# Editing a nanobody against a DUF4144 protein

The target is a DUF4144 family protein from Derxia.

Target sequence: MTRTPCWPGVLRQRGIDELLPVRDVGHWTSDLDFRHWRPHDGDCVIDSNGVVFDAVLPVSACPPAIVPRGDGSLMSLGKFSELVRRHLSMAGQCCVSKIELASFAEGIALVAQTAD

Starting nanobody, numbered sequentially: QVQLVESGGGLVQAGGSLRLSCAASGRTSRIKGVGWFRQAPGKEREFVAAIRWEDGSTYYADSVKGRFTISRDNAKNTVYLQMNSLKPEDTAVYYCAAARIPQRPVPIEEYYPYWGQGTQVTVSS

Folding the sequences together gives this model.
Amino acid sequence: MTRTPCWPGVLRQRGIDELLPVRDVGHWTSDLDFRHWRPHDGDCVIDSNGVVFDAVLPVSACPPAIVPRGDGSLMSLGKFSELVRRHLSMAGQCCVSKIELASFAEGIALVAQTAD
Amino acid sequence: QVQLVESGGGLVQAGGSLRLSCAASGRTSRIKGVGWFRQAPGKEREFVAAIRWEDGSTYYADSVKGRFTISRDNAKNTVYLQMNSLKPEDTAVYYCAAARIPQRPVPIEEYYPYWGQGTQVTVSS
């Protein structure tokens, strides 16, 4: 019934260039970092198909819930590419302006390569 | 994943100063915020100060504003708490805590996944 992300995906925080890779549902629900993280307005998850999910909490919930953005938003590959380029630039990669993504999955993989 | 070790605690007379250190090891390149908390005997642990990695913003409990300063040295993966004008009511075990995902400094300990073991600060009158 409830739509869930097609993992892997990335967590995007409004106003922060660093993207955080999320491998699968177990990573989101069980990782110590995500379990203690609290969303703010504009924070979202973008999945492998470019579908945007808002990160929300019920009062006292611990881990955050992710729900489809109310209008069923799909992020364009172009906008997602810009987010990935900002992330890679922040991570110290050069020549990021030459990066053109063929897919959301490619962008997520690039983000994941910088995680560790 | 992240290990935190506090140091610099001790016995000091009222009005004196101490500098606490919180040394981080492990996956430290991803630390995004550090907070200091303290627990006096018989009391609940309380927020003292926090620093946000992204822009260096600092936050203080009202009881320590103007007396305590939090700072960081990224080259050493270390956060400091400079405590001046110490009072007997500052006597507590001081803990540092860290988060690896950016968020506003939150004076709620449940939002910090990583904790040090604590260092004792005793202020005599």

Every structure here, and every gain, loss or tie, is a computational estimate rather than a measurement.

## Around the target's I16 and D116

In the binder's CDR3, P102 rests on the target's I16, and R104 on its H40. Is there any binding penalty from P102S with R104Y? None is predicted, and no bonus either, so the starting design remains the parent sequence. S102 trades the I16 contact for a backbone hydrogen bond to the target's Q13, while Y104 still lies against H40.

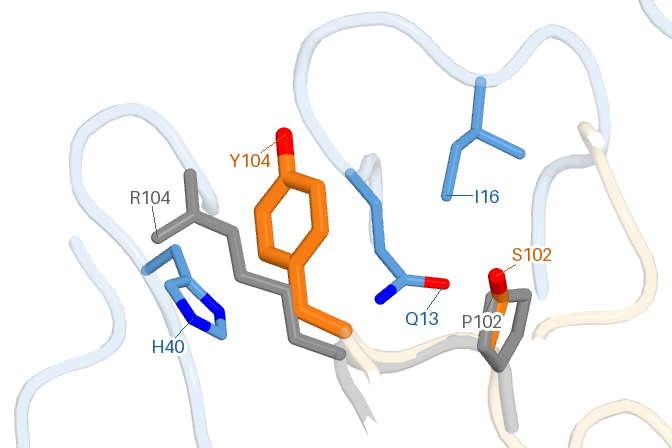
P102S and R104Y with target Q13, I16 and H40, showing old side chains in gray, new ones in orange and target residues in blue. Here and below, any dashes link polar atoms that lie close in one sampled model; some don't hold up in repeat predictions, and the text doesn't count them.

The binder's R27 grazes the target's D116, E54 sits near the like-charged target E18, and P102 contacts I16. Is binding preserved in the R27K, E54R, P102F mutant? It is predicted to be preserved and improved, and this becomes the parent sequence. K27 settles against D116, R54 brushes target G15 and I16, and F102 keeps the I16 contact while its backbone bonds to Q13. Binder R100 also gains a salt bridge to D116. Relieving repulsion and adding a backbone NH, which proline lacks, may both help, though neither is tested alone.

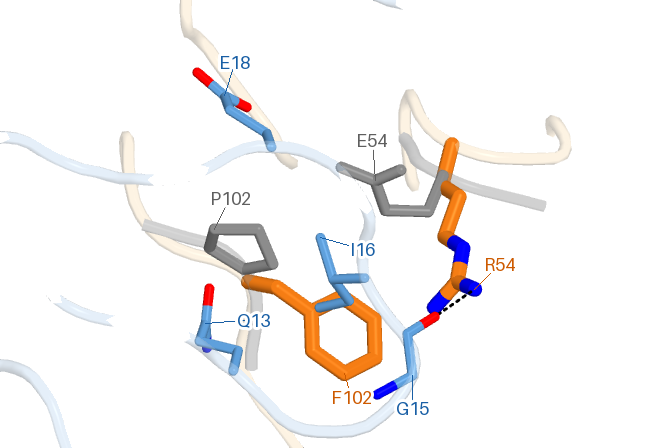
P102F and E54R with target Q13, G15, I16 and E18.

Binder K27 now lies against target D116, while R52 and D55 in CDR2 make no lasting target contact. Would you rate K27R, R52I and D55T together as positive, negative or null for affinity? Negative, by prediction, so the edits are dropped. R27 only skims D116, and I52 and T55 remain out of contact. The looser fit may matter, as may a change in CDR2's shape.

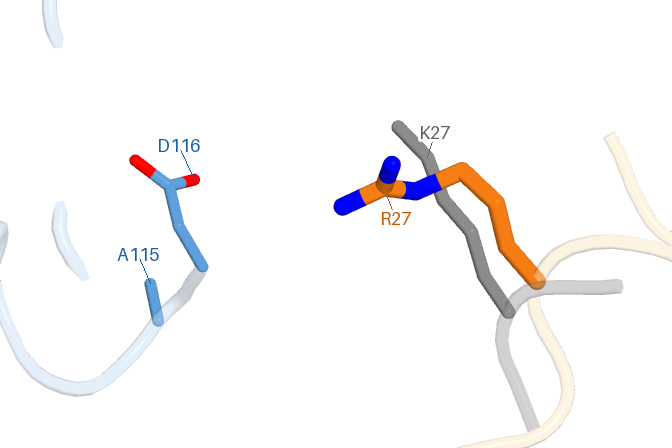
K27R with target A115 and D116.

## CDR3 and the target's L32 to H40 stretch

Binder P113 sits against L32 and H36 in a target helix, whereas P107 has no steady partner. What is the call on P107S with P113A: keep, cut or indifferent? Cut, since modelled binding worsens. A113 touches the same residues, S107 stays clear, and binder R104 even gains bonds to target D43 and the R14 backbone. The contacts do not explain the decline, but losing two prolines could loosen CDR3.

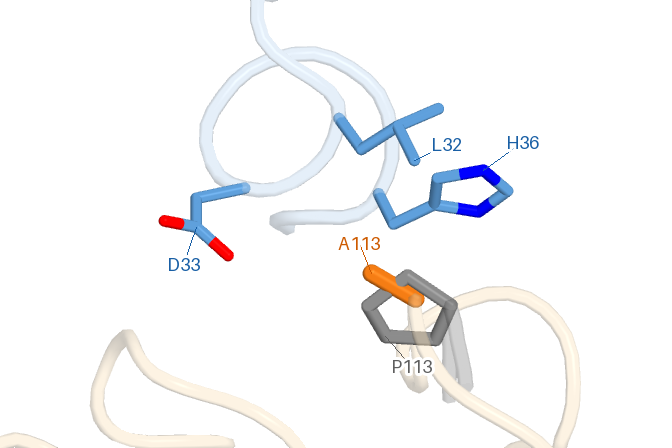
P113A with target L32, D33 and H36.

Binder R30 forms salt bridges with target E18 and D116, bonds to the T114 backbone and lies along A115. Y112 grazes target H36, and Y114 covers L32 and D33, hydrogen bonding to the latter. Where does the R30M, Y112H, Y114W mutant stand relative to the parent sequence? Far behind in predicted binding, and it is discarded. No reliable complex emerges. Methionine cannot form salt bridges and tryptophan lacks tyrosine's hydroxyl, so either edit could be costly.

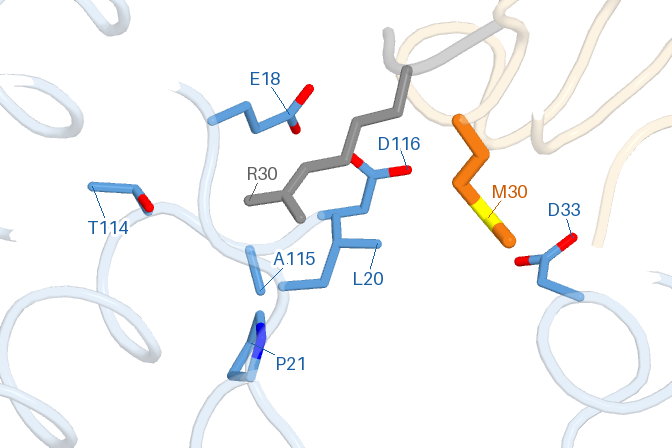
R30M, laid onto the parent sequence's pose, with target residues including E18, T114, A115 and D116.

Binder A99 has no regular target contact, and P113 leans on target L32 and H36. If you tried A99M with P113A, what would you anticipate for binding? The prediction is a steep decline, so neither edit stays. The binder's placement becomes uncertain. P113A retained a pose beside P107S, which suggests that methionine's bulk adds trouble at the base of CDR3.

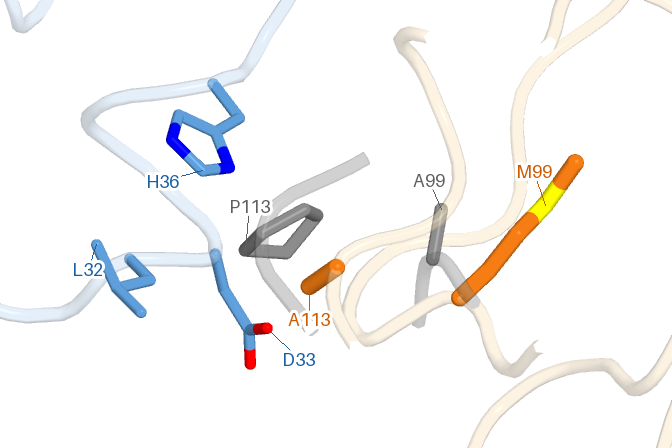
P113A and A99M with target L32, D33 and H36.

Binder Q103 bonds to the target's H36 backbone and rests on W37, while E110 and Y112 just reach H36. Is there any binding penalty from Q103E, E110Y and Y112T? Yes, a large predicted penalty, and the parent sequence stands. The mutant has no dependable pose. Glutamate cannot donate glutamine's hydrogen bond to a backbone carbonyl, which is one possible cause among the three edits.

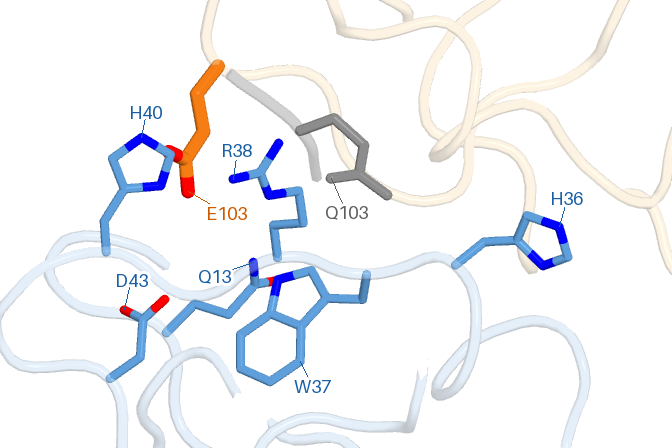
Q103E, laid onto the parent sequence's pose, with target residues including H36, W37 and R38.

Binder I101 nestles among target L20, D33, F34 and W37. R104 lies on target H40 and bonds to it through its backbone, and R54 brushes G15 and I16. Is binding preserved with R54P, I101T and R104T? No, computed binding is greatly reduced, and the mutant is set aside. With no trustworthy pose, the cause is open, but a smaller, polar threonine seems a poor fit for I101's largely hydrophobic pocket.

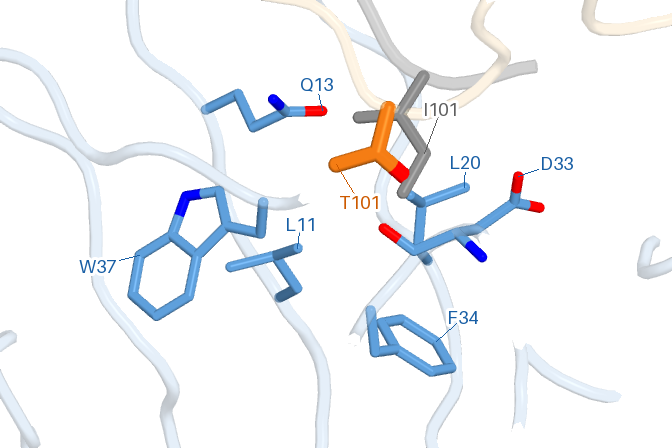
I101T with target residues including L20, D33, F34 and W37.

Binder R100 pairs with the target's D33 and D116, Q103 engages H36 and W37, and R104 meets H40. Are R100T, Q103S and R104Y together positive, negative or null for affinity? Strongly negative in the prediction, so none is kept. The docking is left unresolved. R104Y was tolerated earlier beside P102S, so suspicion falls more on the lost charge at 100 or the shorter reach at 103.

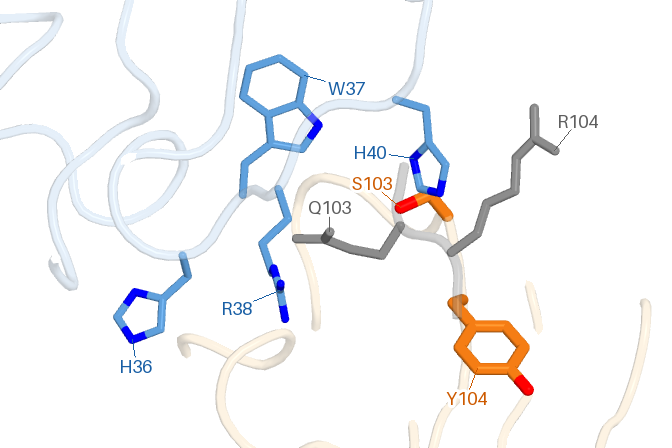
R104Y and Q103S, laid onto the parent sequence's pose, with target H36, W37, R38 and H40.

## The target's acidic patch and neighboring pocket

Binder R30 spans target E18 and T114 through D116, while E110 only brushes H36. Should R30K with E110N be kept, cut or treated with indifference? Keep it: predicted binding improves, making this the parent sequence. K30 retains the E18 salt bridge and the T114 backbone bond, and touches D116 without a salt bridge. N110 still grazes H36. These contacts give no clear reason for the gain, and either edit could be responsible.

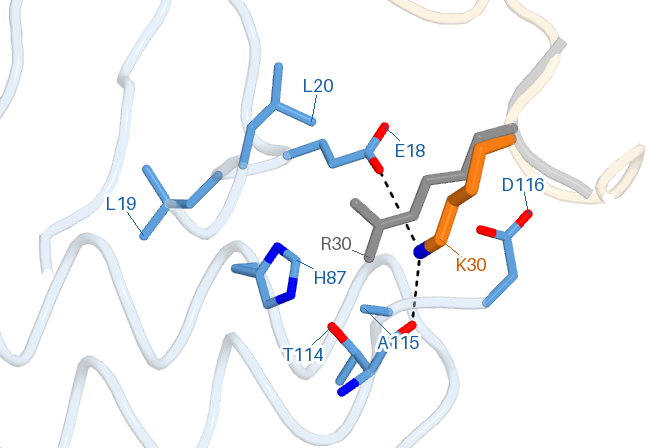
R30K with target residues including E18, T114, A115 and D116.

Binder I101 occupies the pocket of target L20, D33, F34 and W37, and P113 meets L32 and H36. Where does the I101K, P113R mutant stand against the parent sequence? Its predicted binding falls far behind, and it goes no further. No convincing binding arrangement is found. Both edits put long, charged side chains against partly or largely nonpolar surfaces, probably at a cost in fit and desolvation.

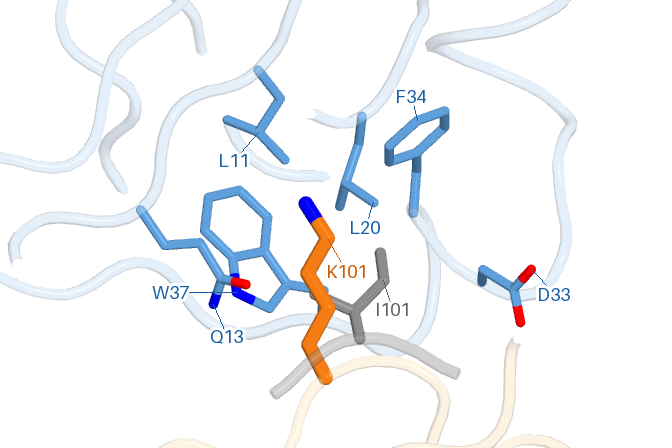
I101K, laid onto the parent sequence's pose, with target residues including L20, D33, F34 and W37.

Binder K27 contacts target D116 and bonds to its backbone, K30 engages E18, T114 and D116, and R100 bridges D33 and D116. What would you expect from K27R, K30R and R100S? A sharp decline in modelled binding, leaving the parent sequence unchanged. The complex cannot be placed with confidence. The starting design docked with arginines at 27 and 30, so losing R100's salt bridges is the likelier cause of that uncertainty.

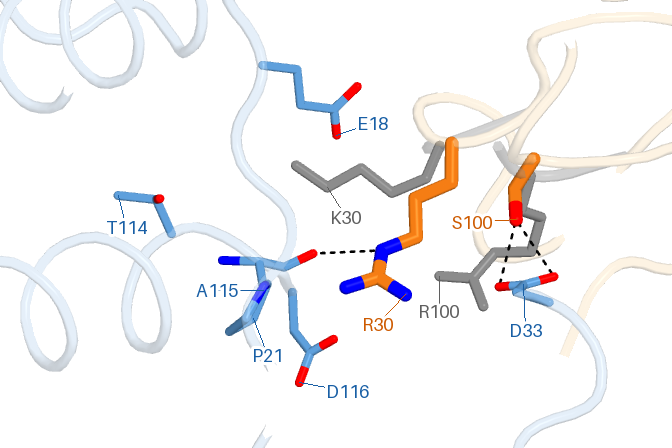
K30R and R100S with target residues including E18, D33, T114 and D116.

## Across the CDR1, CDR2 and CDR3 contacts

Binder S29 hydrogen bonds to target D116, and F102 contacts Q13 and I16. R104 lies on H40, bonds to the R14 backbone and pairs with D43. Do S29H, F102E and R104N carry a binding penalty? Yes, a heavy one is predicted, and they are dropped. H29 hardly reaches D116, E102 keeps both partners, and N104 bonds to H40 but gives up R14 and D43. Binder K30 loses its D116 contact and R54 its bond to the target's G15 backbone, though N110 gains one to H36. The lost bonds, and added negative charge facing an acidic site, plausibly outweigh the gains.

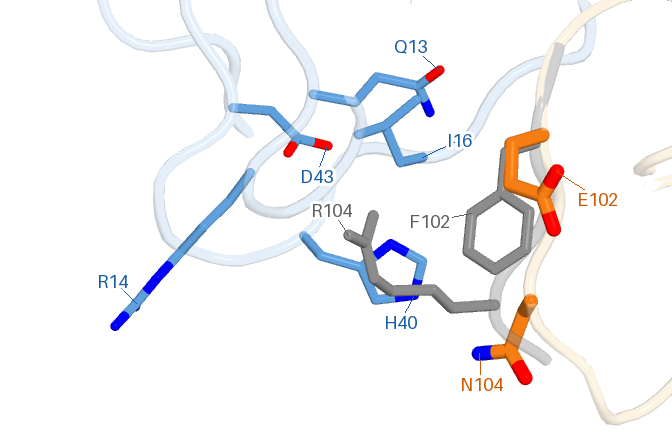
F102E and R104N with target Q13, R14, I16, H40 and D43.

Binder K30 and K32 both pair with target E18, with K30 also reaching T114 and D116. Y111 lies against target R38 and hydrogen bonds to it. Does binding survive K30G, K32I and Y111K? It is predicted to be much reduced, so the parent sequence stays. No credible pose results. The edits remove both lysines from E18 and bring a positive charge toward R38, and each change could contribute.

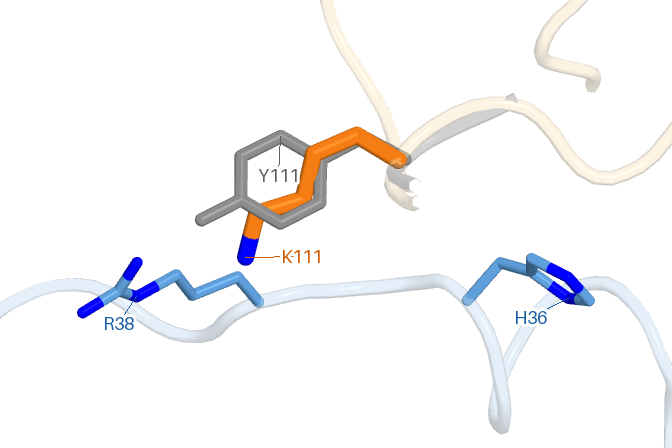
Y111K, laid onto the parent sequence's pose, with target H36 and R38.

Binder K30 holds target E18, T114 and D116, and P113 rests on L32 and H36. Is K30R with P113A positive, negative or null for affinity? Very negative, as computed, and the pair is rejected. Both new residues keep the old contacts, and binder N110 adds a backbone bond to H36, so contacts do not account for the loss. Every mutant carrying P113A has declined, which hints that proline's rigidity matters, although the edit is never tested alone.

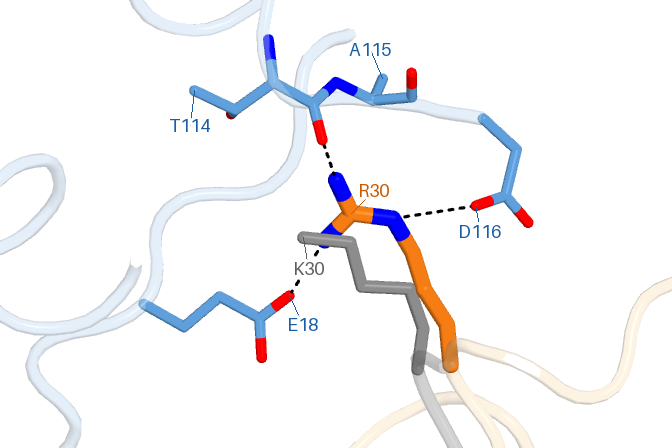
K30R with target E18, T114, A115 and D116.

Binder K30 sits among target E18, T114 and D116, while R52 has no persistent target contact. Is K30R with R52I one to keep, cut or shrug at? Cut, because predicted binding is far worse. R30 keeps lysine's partners and adds contacts with T114 and A115. I52 stays off the target, but nearby R54 loses its bond to the G15 backbone. R52 may support CDR2 indirectly, which would fit the earlier decline involving R52I, though K30R may share the blame.

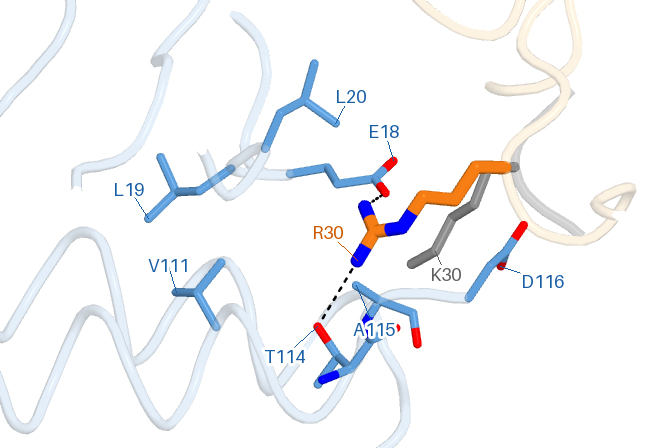
K30R with target residues including E18, L20, T114, A115 and D116.

## What this target wants

The best design carries R27K, R30K, E54R, P102F and E110N. Its predicted binding is far better than that of the start, with moderate confidence in the interface.

Final sequence: QVQLVESGGGLVQAGGSLRLSCAASGKTSKIKGVGWFRQAPGKEREFVAAIRWRDGSTYYADSVKGRFTISRDNAKNTVYLQMNSLKPEDTAVYYCAAARIFQRPVPIENYYPYWGQGTQVTVSS

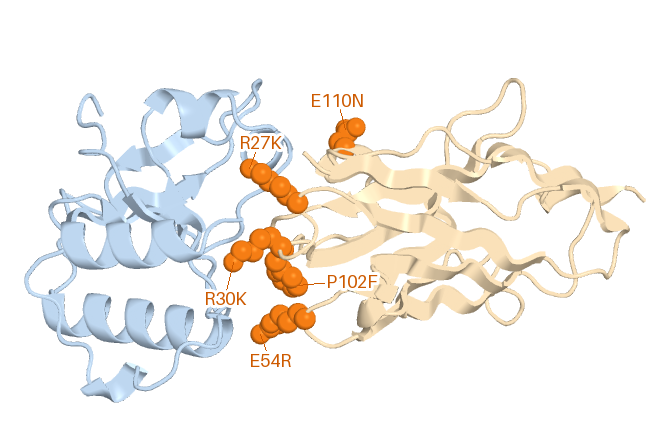
The whole final complex, with the target pale blue, the binder pale orange and side chains that differ from the start as orange spheres.

The predictions favor positive side chains facing the target's acids: binder K30 and K32 at E18, K27 at D116, R100 between D33 and D116, and R104 at D43. Lysine is preferred at 27 and 30, and arginine over glutamate at 54, though always alongside other edits.

They also favor a hydrophobic center, with binder I101 against target L20, F34 and W37, F102 on I16, and P113 on L32 and H36. Around it, binder S29, Y111 and Y114 offer hydroxyl groups suited to bonding with target D116, R38 and D33, while Q103 lies on W37.

The predictions discourage polar or charged residues at 101, stripping the binder's salt bridges, adding acids at 102 or 103, and replacing P113. Even residues without steady target contacts, such as R52 and A99, look safer left alone. Because every mutant combines edits, these single-position preferences remain inferences.